# Side-chain changes in a minibinder against a Bacteroidota NTF2 family protein

The starting design is a 63-residue, three-helix minibinder set against a nuclear transport factor 2 (NTF2) family protein from Bacteroidota, possibly a single domain of it. All structures and binding effects described here are computed, not measured.

Target: MMKNLIITLLLTGTALTASAQRAKKASLIFSEYLAAVSSGNPKAAASFFTEDGYMEAPYVAAFGMPAKFQGHDVIEATMAGLLKLAPNFHFTGMKVVSETPNQLVAEYESEATTATGRPYKMQYIGVITLKNGKIFSHKEYLNTVPFVEALFPNGLKDLIK

Starting design: SSSESSRDQFFKIMLDDIMPKIARSMSDDERREARDAVRAFLARTGSPPLRAFLERVLEVLSR

Backbone model:
């Protein structure tokens, strides 16, 4: 009786401890993702997501276009497009606002010069959810004025007739 | 100039490389909602280049 109880408790305790030791913090997973993007590796960046994971840019959707990037193929294509537009794009810092095992709210920044020589300095708030140590959703809220000035043919003028 | 033609790269990359994949990942309802959003924006404003881009996005969402 006592030996069986001790063995059961040890196995249960070991499994819980091993599970906790293998679980990465949400902020560490996101930091590694940001580093993968900064290294210029779209496939590596996409692999941080669950198979059904997605990115979303809600403020970009305000310009009329779809801005939900569902699945690894779309995410990889989006990251490859970013590298074509700004080959030296990289993240410059991250600050955790709120963190649980399955959710992160972070402030982060990026720097780039577009292939055409335009500055592309961005500030973001991200809301990230995780499943099984991978990113399920990444909602990225970016400052829209620099986005439009860098990427639209005539900058902010394109938003008026 | 080459910098002005390179500005069109964002719209071209979106149309050629990304938007078809987005549209394929959408349900029928999601594509309908996206078309409505594009039409709503087109009804309000936009320069000729932005309008031309959004018209092409609408085509991709319509197949």
């Amino acid at each position: 009786m006592m030996k069986n109880l001790i063995i059961t408790l040890l196995l249960t305790g070991t499994a819980l401890t091993a599970s906790a030791q293998r679980a990465k913090k949400a902020s560490l997973i996101f930091s590694e993702y940001l580093a993968a993007v900064s290294s210029g590796n779209p496939k590596a960046a996409a692999s941080f997501f669950t198979e059904d994971g997605y990115m979303e840019a809600p403020y970009v959707a305000a310009f009329g276009m779809p801005a939900k990037f569902q699945g690894h193929d779309v995410i990889e294509a989006t990251m490859a497009g970013l590298l074509k537009l700004a080959p030296n794009f990289h993240f410059t810092g991250m600050k955790v606002v709120s963190e649980t095992p399955n959710q992160l709210v972070a402030e982060y920044e990026s720097e780039a010069t577009t292939a055409t020589g335009r500055p592309y300095k961005m500030q973001y708030i991200g809301v990230i959810t995780l499943k099984n140590g991978k990113i399920f959703s990444h909602k990225e809220y970016l400052n829209t004025v620099p986005f439009v000035e860098a990427l639209f043919p005539n900058g902010l003028k394109d938003l008026i007739k | 100039s080459s910098s002005e033609s390179s500005r069109d790269q964002f719209f071209k990359i979106m149309l050629d490389d990304i938007m078809p994949k987005i549209a394929r990942s959408m349900s029928d309802d999601e594509r309908r909602e996206a078309r409505d959003a594009v039409r709503a924006f087109l009804a309000r404003t936009g320069s000729p280049p932005l309008r031309a881009f959004l018209e092409r996005v609408l085509e991709v969402l319509s197949r």

Helix 1 supplies much of the interface. Its Phe10 rests on a hydrophobic patch of target Leu85, Phe147, Leu151 and Phe152, its Asp17 forms a salt bridge with target Lys84, and its Ile18 meets target Phe69, Ala77 and Thr78. Helices 2 and 3 cover the target from Ala62 to Pro66, and the loop between them hydrogen-bonds to target Asp158 and Leu159.

Each variant is built on and compared with the reference, the best design so far, beginning with this one.

## R7L

R7L is predicted to diminish binding and is dropped. In helix 1, Arg7 lies against the like-charged target Arg118. Leucine removes that pairing and reaches target Leu151, Phe152 and Pro153, which looks attractive locally. The cost may lie elsewhere, since binder Phe11, Met26 and Thr45 all lose contacts.

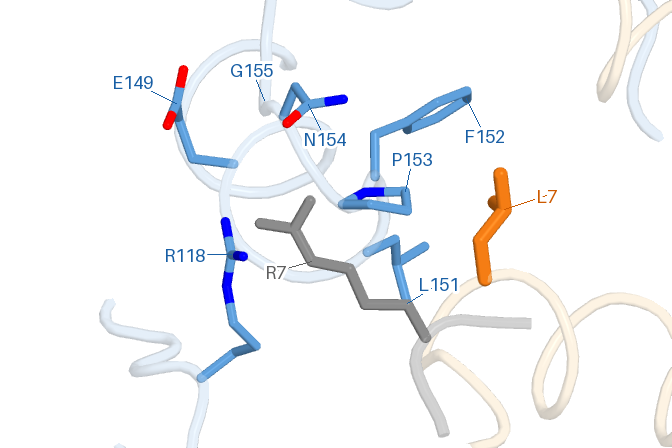
R7L near target Arg118, Leu151, Phe152 and Pro153, with the old side chain gray, the new one orange and target residues blue. These views use one predicted model apiece and draw its polar contacts as dashes; the text counts only contacts that most of the models share.

## Q9L

Q9L is computed to be neutral, so the reference stays. Gln9 of helix 1 only skims target Lys84, Leu85 and Ala115. Leucine settles against Leu85, but this peripheral hydrophobic contact seems to add little.

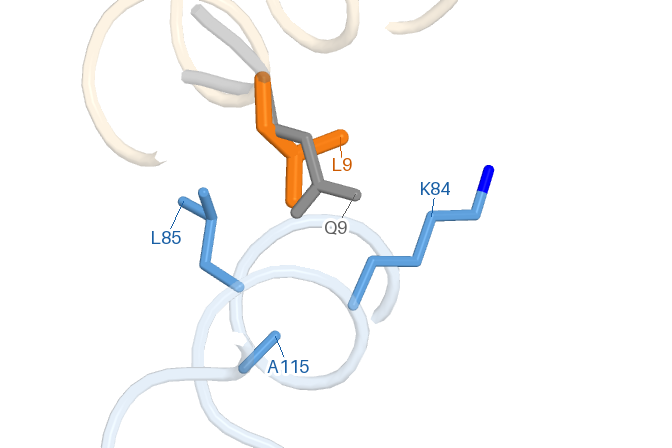
Q9L beside target Lys84, Leu85 and Ala115.

## S5Q+S6F

S5Q+S6F is predicted to boost binding and becomes the reference. In helix 1, Ser6 touches target Thr116, whereas phenylalanine spans target Leu85, Thr114, Ala150 and Leu151. Binder position 5 goes from no steady contact to grazing Thr116. Covering more nonpolar surface beside binder Phe10 is the likelier explanation, although the changes are not tested separately here.

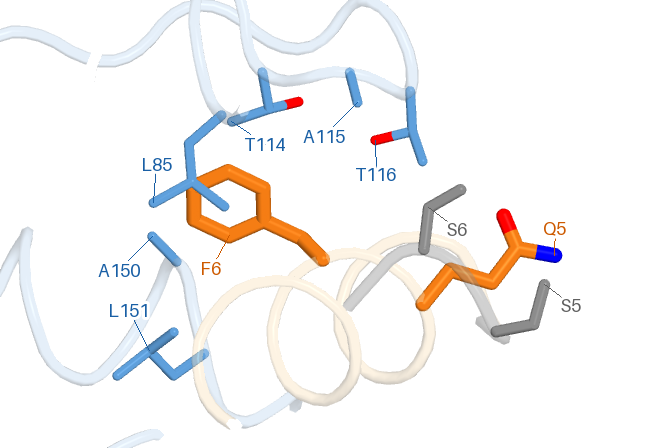
S5Q+S6F with target Leu85, Thr114, Thr116, Ala150 and Leu151.

## V57L

V57L is predicted to be harmless, but brings no gain and is not kept. This helix 3 side chain shifts from target Pro66 to Met65, while binder Leu54 loses its own contact with Met65. The packing appears to be redistributed more than improved.

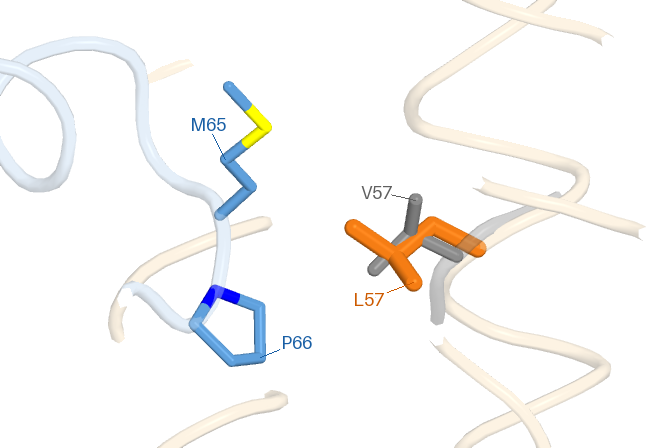
V57L next to target Met65 and Pro66.

## I13L+T45Y

I13L+T45Y is disfavored by the calculation and set aside. In helix 1, position 13 keeps target Gly81 and Leu85 but loses Lys84, and the salt bridge from binder Asp17 to that lysine also disappears. In the binder loop, Thr45 hydrogen-bonds to the backbone of target Leu159, which tyrosine merely brushes. Either polar loss could matter, and the pair does not show which change is responsible.

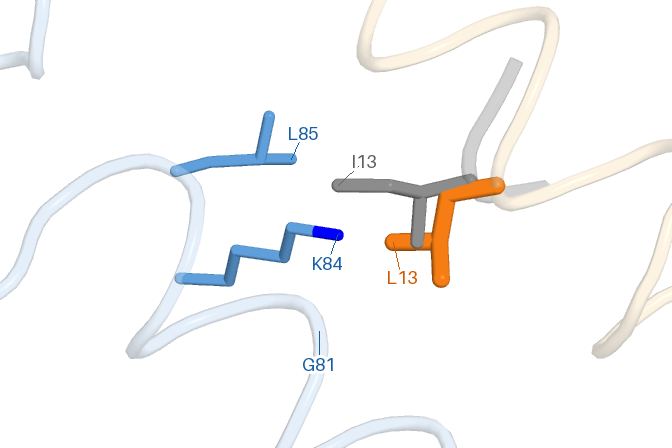
I13L with target Gly81, Lys84 and Leu85.

## S3T

S3T is computed to be favorable and joins S5Q+S6F in the reference. Near the start of helix 1, Ser3 hydrogen-bonds to target Arg118 and touches target Pro153. Threonine keeps both and adds target Leu151 and Phe152. Its extra methyl group probably supplies nonpolar contact while the hydroxyl goes on serving the arginine.

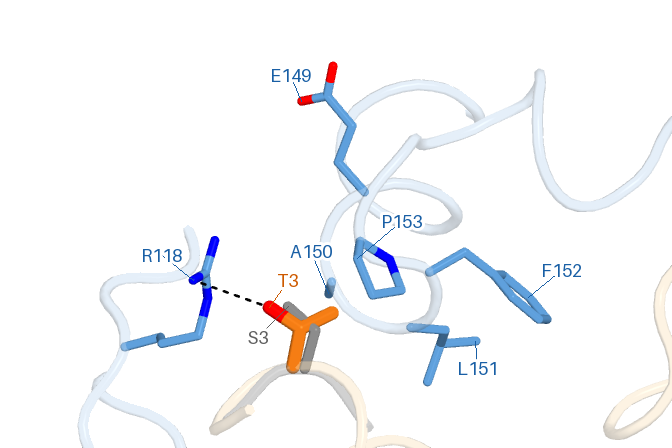
S3T among target Arg118, Leu151, Phe152 and Pro153.

## F41A

F41A leaves predicted binding about the same and is not adopted. Phe41 of helix 2 lies across target Ala62, Phe63 and Gly64, which alanine can hardly reach. Either the ring contributes little, or new contacts elsewhere, such as binder Phe11 with target Met65, make up for it.

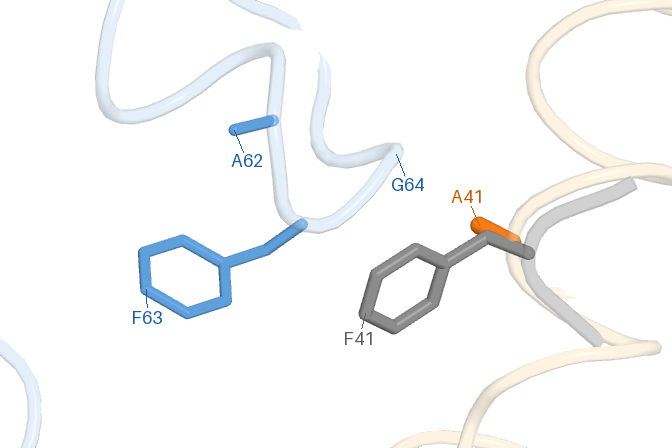
F41A opposite target Ala62, Phe63 and Gly64.

## E4N

The E4N variant is expected to be a weaker binder, so Glu4 stays. This helix 1 glutamate leans on target Pro153, and the shorter, uncharged asparagine nearly loses touch with it. Hydrogen bonds from binder Ser2 to target Thr116 and from binder Gly46 to target Leu159 also vanish. Lost reach and lost charge are both plausible causes.

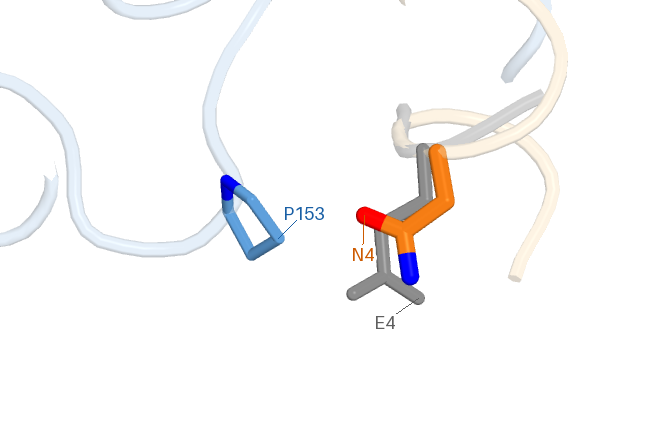
E4N beside target Pro153.

## F6L

F6L is neither favored nor disfavored by the calculation, and the reference keeps Phe6. From the same place in helix 1, leucine contacts target Leu85, Thr114, Thr116, Ala150 and Leu151, just as phenylalanine does. This suggests that the patch needs hydrophobic bulk, with no special demand for an aromatic ring.

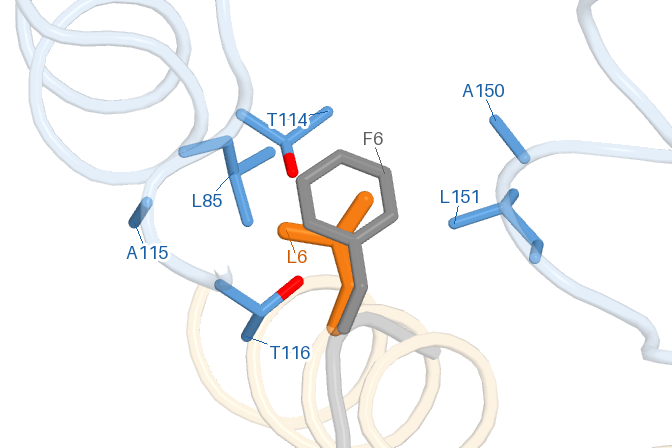
F6L against target Leu85, Thr114, Thr116, Ala150 and Leu151.

## R7Q+S25R

R7Q+S25R is computed to make little difference and is not carried forward. Both positions are in helix 1. Gln7 gives up arginine's contact with target Phe152 but hydrogen-bonds to the backbone of target Leu151. Where Ser25 touches target Gln70, Arg25 bonds to its backbone and forms a salt bridge with target Asp73. Surface polar bonds compete with water, and binder Thr3 and Phe10 lose some packing, which may explain the lack of gain.

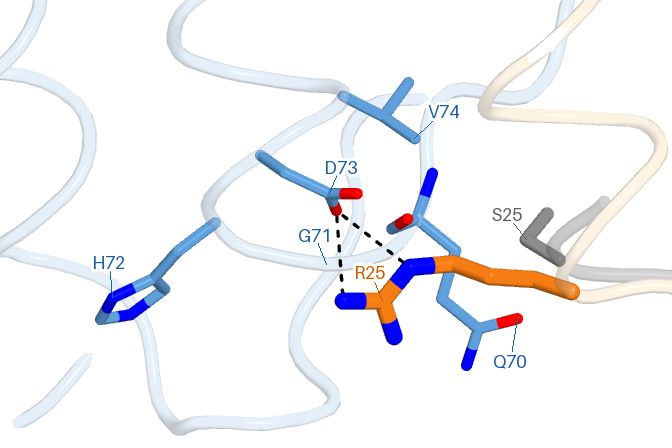
S25R near target Gln70, Gly71 and Asp73.

## T3S+F6A

T3S+F6A is predicted to diminish binding sharply and is discarded. In helix 1, Ser3 retains target Pro153 but loses Leu151, Phe152 and the hydrogen bond to Arg118. Ala6 is too short to cover the patch around target Leu85, Ala150 and Leu151. The loss cannot be divided between the changes, but it fits the earlier preference for Thr3 and the tolerance of either bulky side chain at position 6.

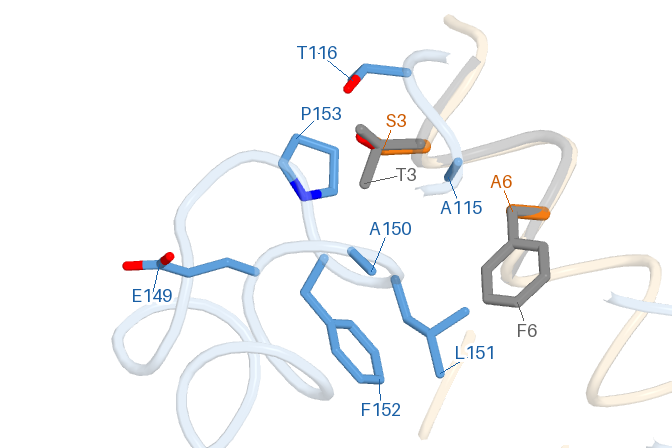
T3S+F6A with target Thr116, Ala150, Leu151, Phe152 and Pro153.

## L50V

L50V is predicted to be harmless, with no advantage that would displace the reference. Leu50 of helix 3 touches target Phe152, and valine preserves that contact while adding target Leu159. A smaller hydrophobic residue appears sufficient here.

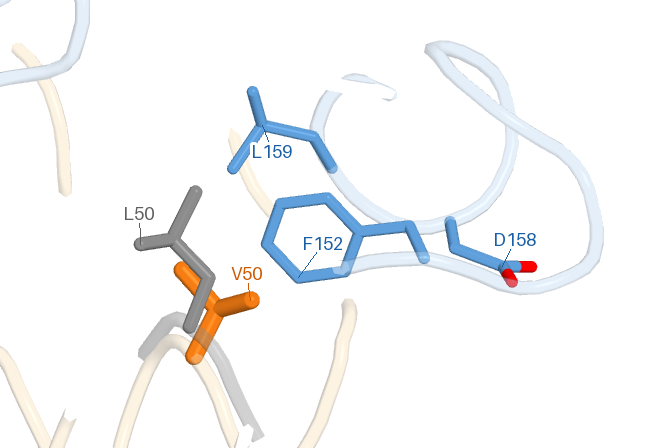
L50V near target Phe152, Asp158 and Leu159.

## I22A+S25R

The I22A+S25R variant is expected to bind about as well as the reference, which is retained. In helix 1, shortening Ile22 removes its contact with target Phe69. Arg25 trades serine's contact with target Gln70 for Gly71 and a salt bridge to Asp73, while binder Lys21 loses its bridge to the same aspartate. Gains and losses may cancel, or each may simply be small.

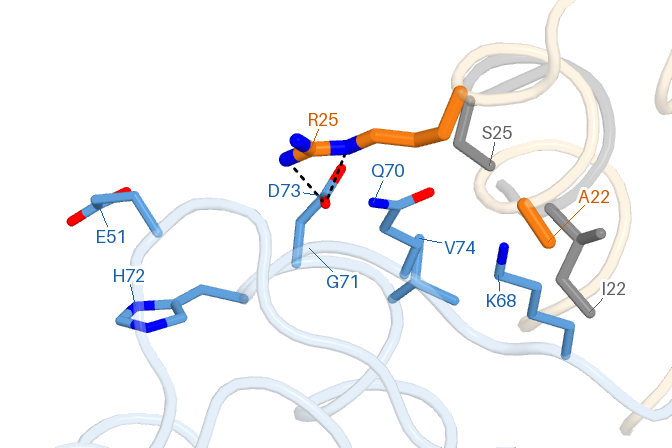
I22A+S25R with target Lys68, Gln70, Gly71, Asp73 and Val74.

## R7K+M19R

R7K+M19R is computed to be strongly unfavorable and is rejected. In the reference, Arg7 of helix 1 lies against target Leu151 and Phe152, and Met19, farther along, meets target Pro66. The variant cannot be placed reliably on the target, so there are no new contacts to explain the result. A charge facing the nonpolar proline is one possible cause, but neither change is tested alone.

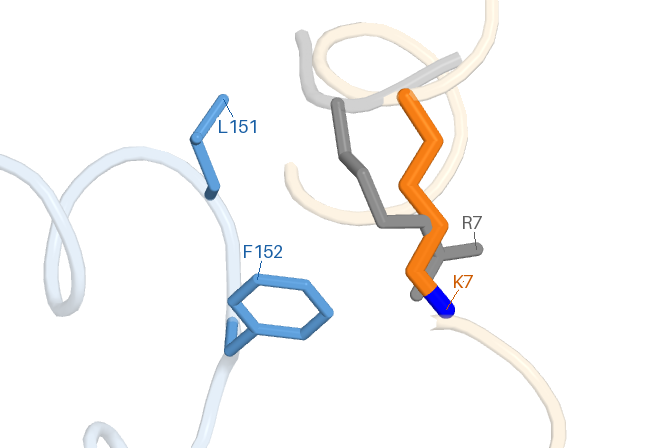
R7K near target Leu151 and Phe152, with the variant laid onto the pose of the reference.

## S2W+A34Y

S2W+A34Y has essentially no predicted effect and is not kept. At the tip of helix 1, Trp2 lies against target Thr116 and Arg118 but lacks the hydrogen bond that Ser2 makes to Thr116. In helix 2, Ala34 scarcely reaches target Pro66, whereas tyrosine covers Gly64 to Pro66 and bonds to the Gly64 backbone. Binder Met26 and Phe41 lose contacts on that stretch, so the tyrosine may largely replace existing packing.

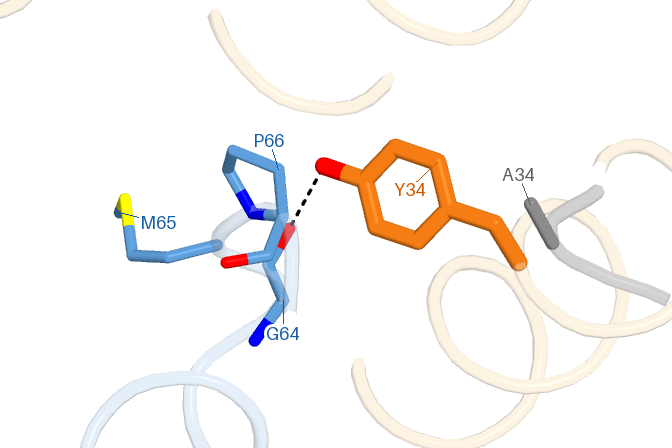
A34Y over target Gly64, Met65 and Pro66.

## K21I

K21I is predicted to be harmful, and the reference keeps its lysine. Lys21 of helix 1 runs along target Ala77 and forms a salt bridge with target Asp73. Isoleucine gives up both and touches target Val74 instead. Lost charge pairing may contribute, but the bridge also disappears in the neutral F41A and I22A+S25R variants, so lysine's length and packing may matter too.

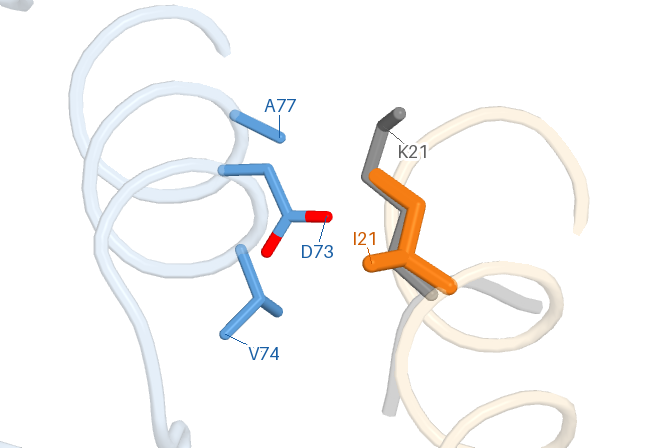
K21I beside target Asp73, Val74 and Ala77.

## The final design

The best design overall carries S3T+S5Q+S6F. It is expected to be a stronger binder than the starting design, and its interface is modelled with confidence.

Final design: SSTEQFRDQFFKIMLDDIMPKIARSMSDDERREARDAVRAFLARTGSPPLRAFLERVLEVLSR

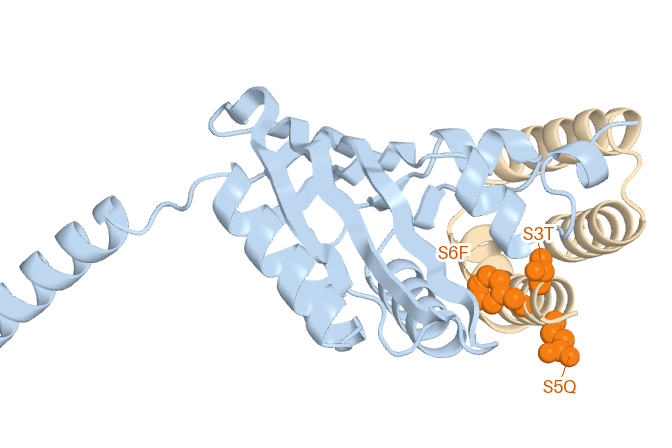
The final complex, with the target pale blue, the binder pale orange and the side chains of S3T+S5Q+S6F as orange spheres.

## What the target wants from a binder

The predictions favor a binder whose first helix covers the largely nonpolar target surface formed by Leu85 and Ala150 to Pro153. Binder position 3 does better with threonine than with serine, adding packing to a hydrogen bond with target Arg118. Position 6 suits a large hydrophobic residue, either phenylalanine or leucine. Binder Phe10 and Ile18 also sit in the modelled interface, though neither is varied.

The calculation also prefers several charged binder residues to the replacements tried alone: Glu4 over asparagine, Arg7 over leucine, and Lys21, opposite target Asp73, over isoleucine. Evidence from paired changes is less certain, but supports keeping Met19 against target Pro66, Ile13 and Asp17 at target Lys84, and Thr45 at the target Leu159 backbone.

Binder positions 9, 41, 50 and 57 tolerate the changes tried, and extra contacts from positions 25 and 34 bring no predicted gain in the pairs tested. The combinations most strongly disfavored, and so the ones to avoid, are R7K+M19R and shrinking positions 3 and 6 together.